# Shaping a minibinder against an RloB family protein

The target is an RloB family protein from Actinomycetes.

Target sequence: MVAEDDARHRRGQYEEIWAIFDRDEHPDVLTARDAVKDHPKIKIAFSHPSFDFWLLLHFSLFDVPQDGHNDDVLTRLAACPGFTGFGPSDKKITQARADELRPRAGAAVRHARKLEKRCEDDRCVHDRGTASRCGLLDQDPSTGMWRLLESLGVLRLLR

Starting binder: MLIPIPGFIPKNSGELIFAKIKRLSESEDSSVTEALLESPKSGSKIRVLIIRKNDSLEVESEDLN

Folding the sequences together gives this model.
Amino acid sequence: MVAEDDARHRRGQYEEIWAIFDRDEHPDVLTARDAVKDHPKIKIAFSHPSFDFWLLLHFSLFDVPQDGHNDDVLTRLAACPGFTGFGPSDKKITQARADELRPRAGAAVRHARKLEKRCEDDRCVHDRGTASRCGLLDQDPSTGMWRLLESLGVLRLLR
Amino acid sequence: MLIPIPGFIPKNSGELIFAKIKRLSESEDSSVTEALLESPKSGSKIRVLIIRKNDSLEVESEDLN
């Protein structure tokens, strides 16, 4: 009851805090989970298999399970406008790549939301064990980046 | 000036990024929202301003490193 920590006090100046990470990079998923557990107000923008998948959704709807692997996503993304050479040695979002993404942000949001809806459907094929809904790691492929954009107040301006 | 789009995250190695969001101002016709993007692994910090005026959207960013 007495133990408010400095991180909580410092974050009192911010309305929301988001943790953005993905499955493919394995940037210690347990660390991100512990951040949510220890700080229940932290929101998650998780991408499966990767942040690169969020980029790919700007160009097309892609719904084939990846099982945590990123190779197919990278191959497809490298064939998209402005993304020639994109891959493990070049993942920078240059101005040219940003220019291709900007007009497609609305499509990316629509695609990401459509995939999330499929996990809410009775026809969801993901292994949930005994759970009634897919957990964060069960949604393959998926990305929550659209929820971050919603929090930024920009969705109605994206078409 | 290079203006990142909403959802653009400078991600070089797929690292964990924290986005800290603060409403700087808000009225009927406009708003300014700040997103501070931080990478604990690299130490990178980027400040993003999202400026809405009427129906237009302007995004500015600044590397704080």

All structures and binding effects here are model predictions, and experiments might show something different.

## The helix and the third strand

The first step, P10Q+I50L, is predicted to strengthen binding and becomes the running best. In the binder's helix, P10 has no stable contact, whereas the longer glutamine reaches target I93. On the third strand, I50 rests against target L152, while leucine only grazes L152 and V154. Replacing proline may also suit the helix, but the changes come together, so neither can take the credit.

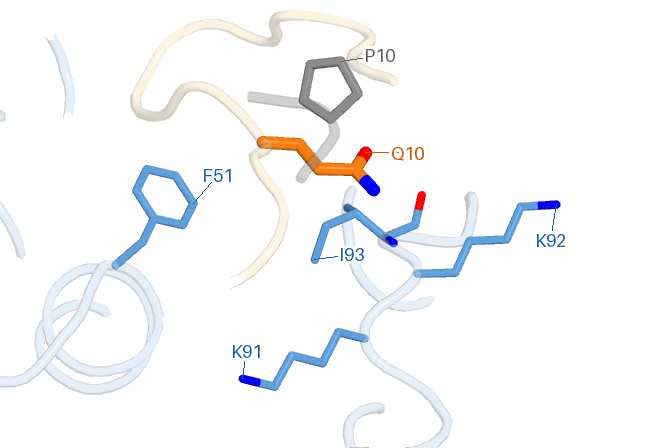
P10Q, with the old side chain in gray, the new one in orange, and target F51, K91, K92 and I93 in blue. Here and below, any dashes link polar atoms that lie close in one sampled model; the discussion ignores those that don't recur across predictions.

Q10V ranks about the same, so glutamine stays. Valine gives up the contact with target I93 at no apparent cost, suggesting that this contact alone does not explain the first step's gain.

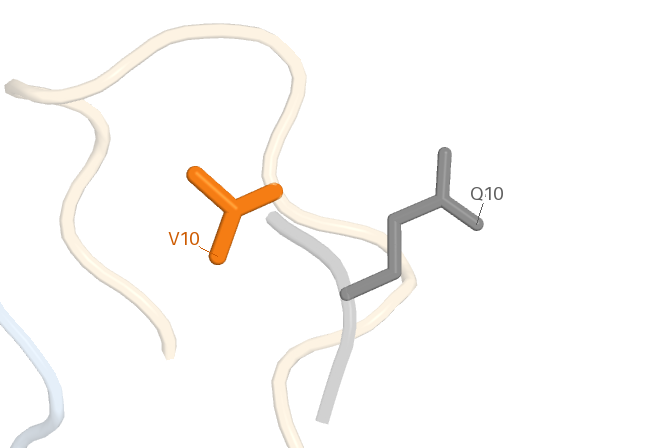
Q10V, with the old binder laid onto the new pose and no target residue close enough to draw.

## The binder's sheet and the loop near target L157

E34L+D55Q ranks far worse and is dropped. Binder E34, on the second strand, lightly touches target R10 and Y14, and D55, in a loop, brushes target L157. With both negative charges gone, the binder can no longer be placed reliably on the target. Either change could be responsible.

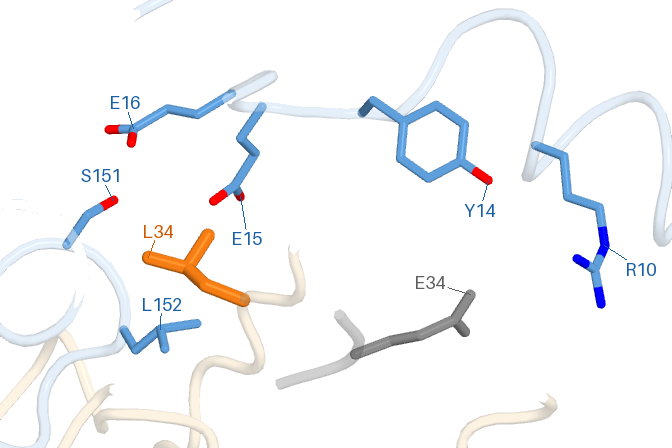
E34L overlaid on the earlier pose, with target residues including R10, Y14 and E15.

L36I leaves predicted binding essentially unchanged and is not kept. Leucine on the second strand lies against target Y14, and isoleucine, which branches closer to the backbone, loses that contact. It appears to be dispensable.

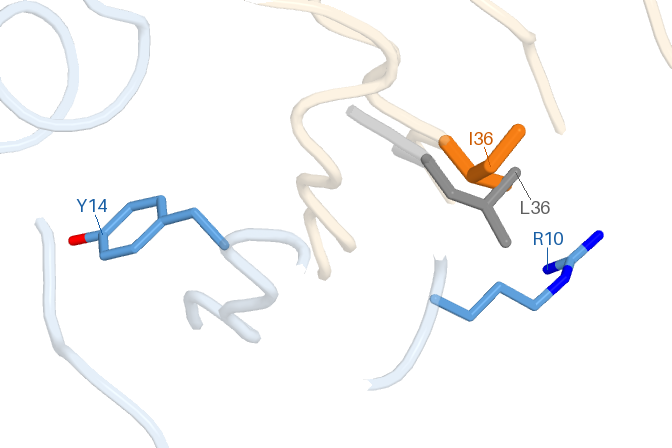
L36I beside target R10 and Y14.

D55L is expected to reduce affinity sharply, and aspartate stays. Leucine might seem a natural partner for target L157, which the loop aspartate only skims, yet the variant has no dependable binding pose. So faint a contact does not explain so large a loss.

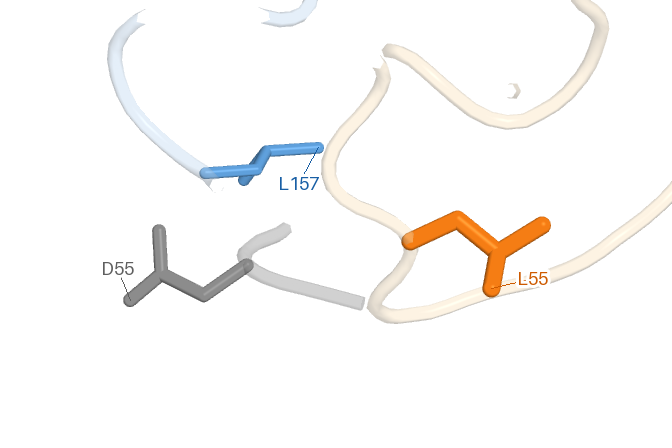
D55L superimposed on the earlier pose, near target L157.

With K20L, the design is predicted to bind far more weakly, so the change is discarded. Binder K20 sits on the first strand, which pairs with a target strand, and leans on target Y14 and I17. Leucine offers hydrocarbon for similar packing, but no convincing complex emerges. Lysine's reach or charged tip may matter beside the target's acidic E15 and E16.

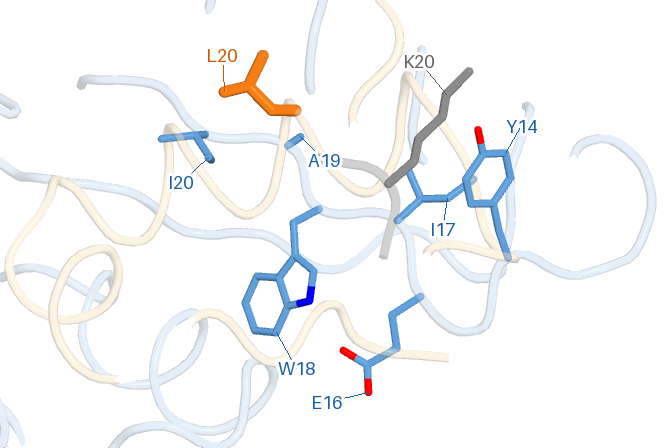
K20L laid onto the earlier pose, with target residues including Y14, E16 and I17.

D55Y ranks far worse and is also set aside. An aromatic ring in place of the aspartate near target L157 leaves the binder's placement uncertain. Glutamine, leucine and tyrosine have now all appeared here in much poorer designs, the latter two as single changes. Aspartate often stabilizes turns, so it may be shaping the loop between the third and fourth strands.

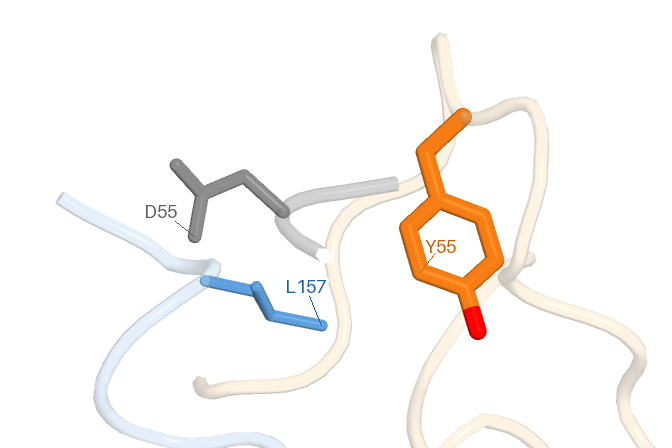
D55Y overlaid on the earlier pose, beside target L157.

R23V+E34I is predicted to weaken binding greatly and is not carried forward. In the running best, first-strand R23 makes glancing contact with target E15, as E34 does with target R10 and Y14. The variant finds no reliable pose. Each change removes a charge near an opposite one on the target, so lost electrostatic attraction is plausible, though their effects cannot be separated.

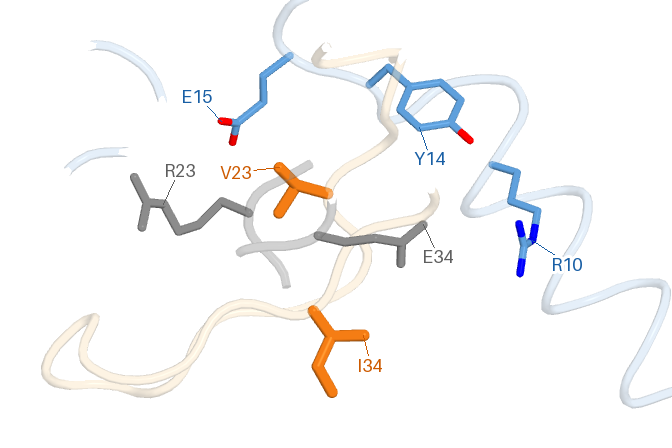
R23V+E34I laid onto the earlier pose, with target R10, Y14 and E15.

K20I is expected to reduce affinity steeply, and lysine remains. As with leucine, the packing against target Y14 and I17 gives way to an uncertain complex. Isoleucine generally favors strands, so a good fit to the backbone seems unable to make up for losing lysine's long, polar-tipped side chain.

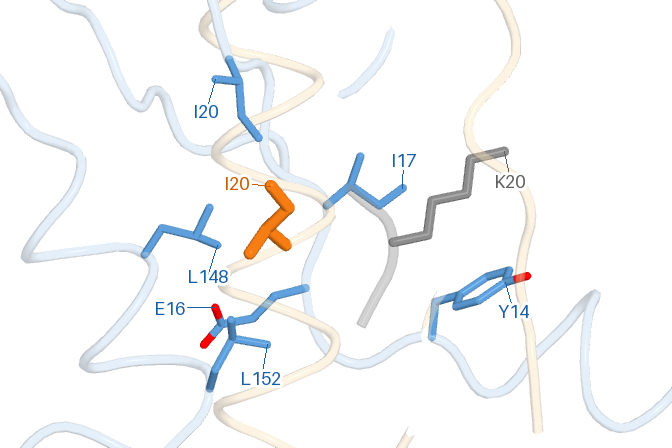
K20I superimposed on the earlier pose, with target residues including Y14, E16 and I17.

## The nonpolar surfaces around the paired strands

A19W+L50M ranks worse than the running best and is dropped. On the first strand, tryptophan keeps alanine's backbone hydrogen bond to target W18 and adds packing against target I20, L148 and L152. Methionine at binder position 50 settles against L152, which leucine only grazes.

The pose shifts, however. Binder P6 gains contact with target F51, but binder I17, I21 and L57 lose their packing against target I20, W18 and V154, respectively. The bulky ring may be displacing its neighbors, although methionine could share the blame.

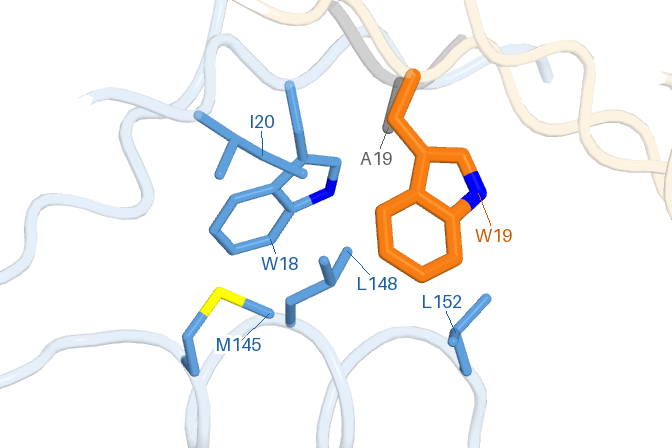
A19W among target W18, I20, M145, L148 and L152.

L50Q is predicted to bind much more weakly, so leucine stays. Its contacts with target L152 and V154 are light, yet with glutamine no trustworthy pose remains. A polar amide may be poorly accommodated beside this greasy patch, or it may unsettle the binder's own core.

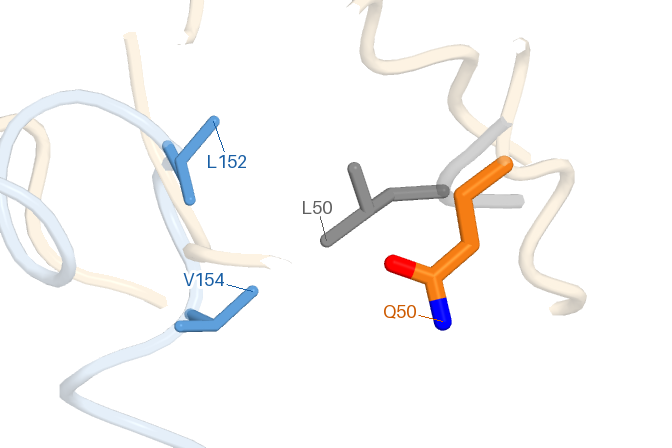
L50Q overlaid on the earlier pose, near target L152 and V154.

F8W+F18M makes no clear difference to the ranking, and neither change is kept. Helix position 8 has no lasting target contact with either ring. On the first strand, methionine covers target A19 as phenylalanine does. The pose shifts, but an aromatic ring seems unnecessary at binder position 18.

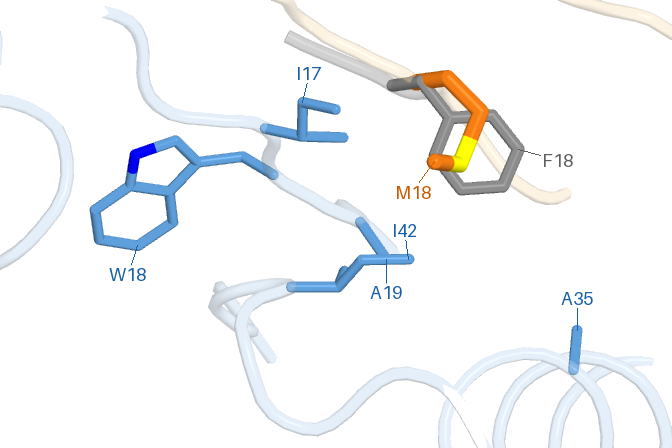
F18M with target I17, W18, A19, A35 and I42.

## The helix and the target loop around I93

G7N is expected to enhance affinity and joins the running best. Glycine, with no side chain, makes no steady contact from this helix position. Asparagine lies against target I93 and forms a hydrogen bond to its backbone, a good use for a short amide, since loops often leave backbone groups available.

The pose also adjusts: binder I3 meets target Q95, and binder P6 meets target F51. Binder K20 moves from target Y14 to E15, while binder I21 loses its backbone hydrogen bond to E15. Better anchoring of the helix plausibly outweighs that loss.

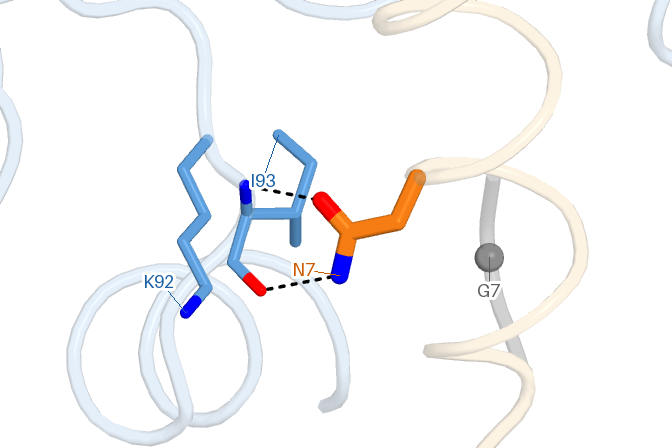
G7N beside target K92 and I93, with the old binder laid onto the new pose.

## Along the first strand and its surroundings

L24K ranks level with the running best and is not adopted. Leucine, toward the end of the first strand, just reaches target Q13, while lysine has no regular partner. Nearby, binder K20 returns from target E15 to Y14, binder R23 leaves Y14, and the backbones of binder I21 and R23 gain hydrogen bonds to E15. This end of the strand seems to allow comparable arrangements.

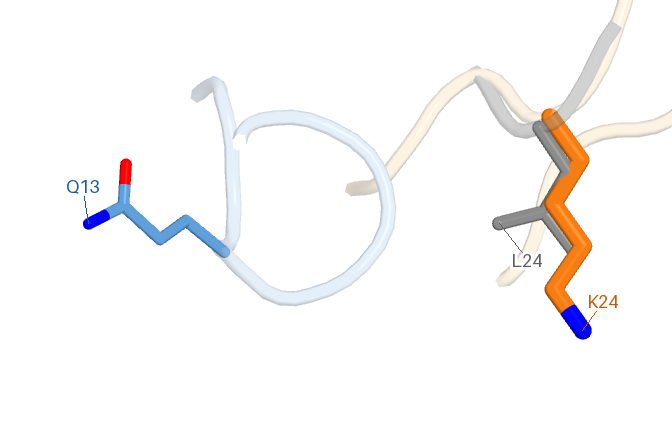
L24K near target Q13.

F18Y+R52L is expected to leave affinity about where it is, and the running best stands. Tyrosine preserves the contact with target A19. On the third strand, R52 rests on target L157 but sits close to the positive charge of target R156. Leucine removes that like-charge pairing and packs against both. The apparent relief brings no net gain, perhaps because water already screens the repulsion.

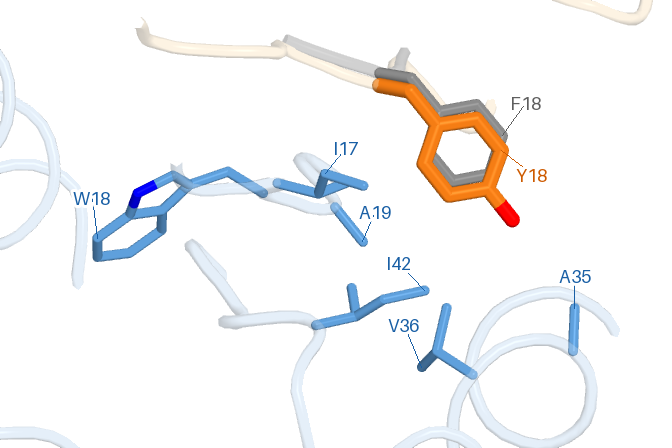
F18Y with target residues including W18, A19, A35 and V36.

I9A+K20Y is predicted to weaken binding and is discarded. In the helix, I9 spans target I20 and F51, while alanine reaches only F51. Tyrosine trades lysine's contact with target E15 for Y14 and I17. Elsewhere, binder Q10 regains target I93, binder I21 recovers its backbone bond to E15, and binder K22 replaces R23 against Y14. Lost hydrophobic packing at position 9 could explain the decline, but so could another loss of lysine at position 20.

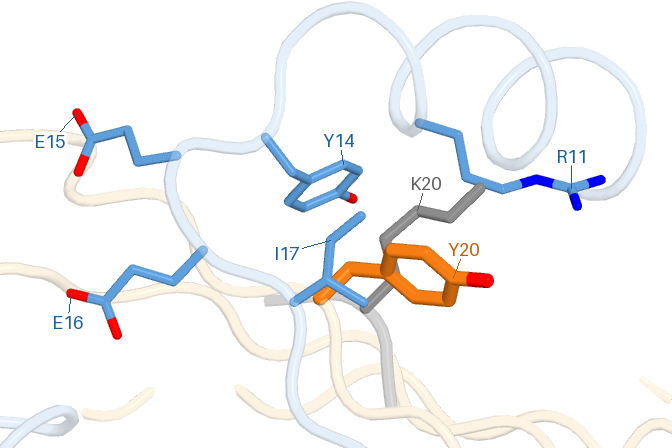
K20Y among target R11, Y14, E15, E16 and I17.

With G14A+F18Y, predicted binding is about the same, and neither change is retained. In the loop before the first strand, glycine skims target D22 and H26, whereas alanine skims target D28. Tyrosine again covers target A19, and binder I3 loses its contact with target Q95. These small exchanges appear to matter little overall.

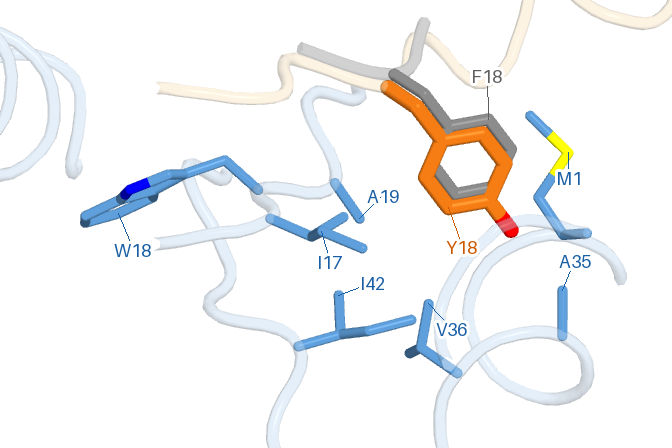
F18Y with target residues including M1, W18, A19 and V36.

## What this target wants from a binder

The overall best design carries G7N+P10Q+I50L. It ranks far better than the start, and its interface is predicted with confidence.

Final binder: MLIPIPNFIQKNSGELIFAKIKRLSESEDSSVTEALLESPKSGSKIRVLLIRKNDSLEVESEDLN

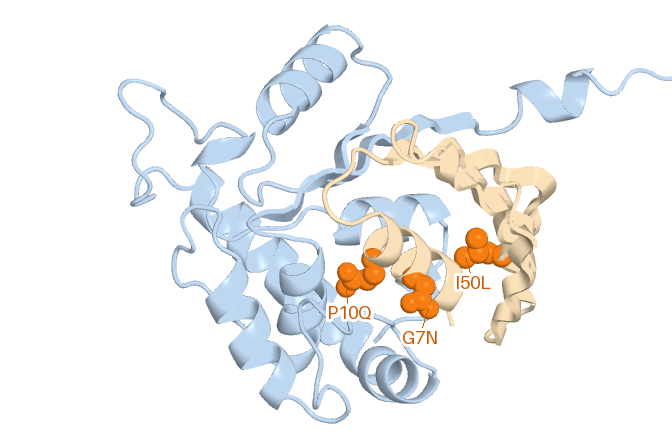
The whole final complex, with the target in pale blue, the binder in pale orange and the side chains that differ from the start as orange spheres.

The predictions favor a binder that extends the target's sheet, with backbone hydrogen bonds from binder I17, A19 and I21 to target I20, W18 and E16, respectively. Nonpolar side chains surround this pairing: binder L16 meets target A19, F21 and A32, binder I21 meets target W18 and L152, and binder L57 meets target V154 and L157. Binder position 18 tolerates phenylalanine, tyrosine or methionine. Small alanine looks the safer choice at 19, although tryptophan is tested only alongside another change.

The helix supplies another anchor. Asparagine at binder position 7, bonding to the backbone of target I93, is the only change shown to improve the ranking by itself. Binder I9 provides hydrophobic bulk against target I20 and F51. Binder Q10 ends up against target F51 and K91 with a hydrogen bond to D52, though valine does about as well before G7N is added.

The predictions also favor keeping lysine at binder position 20, aspartate at 55 and a nonpolar residue at 50. Retaining the charges of binder R23 and E34 looks prudent, on evidence from paired changes only. Above all, they argue against swapping these charged residues for greasy ones simply because their target contacts look modest.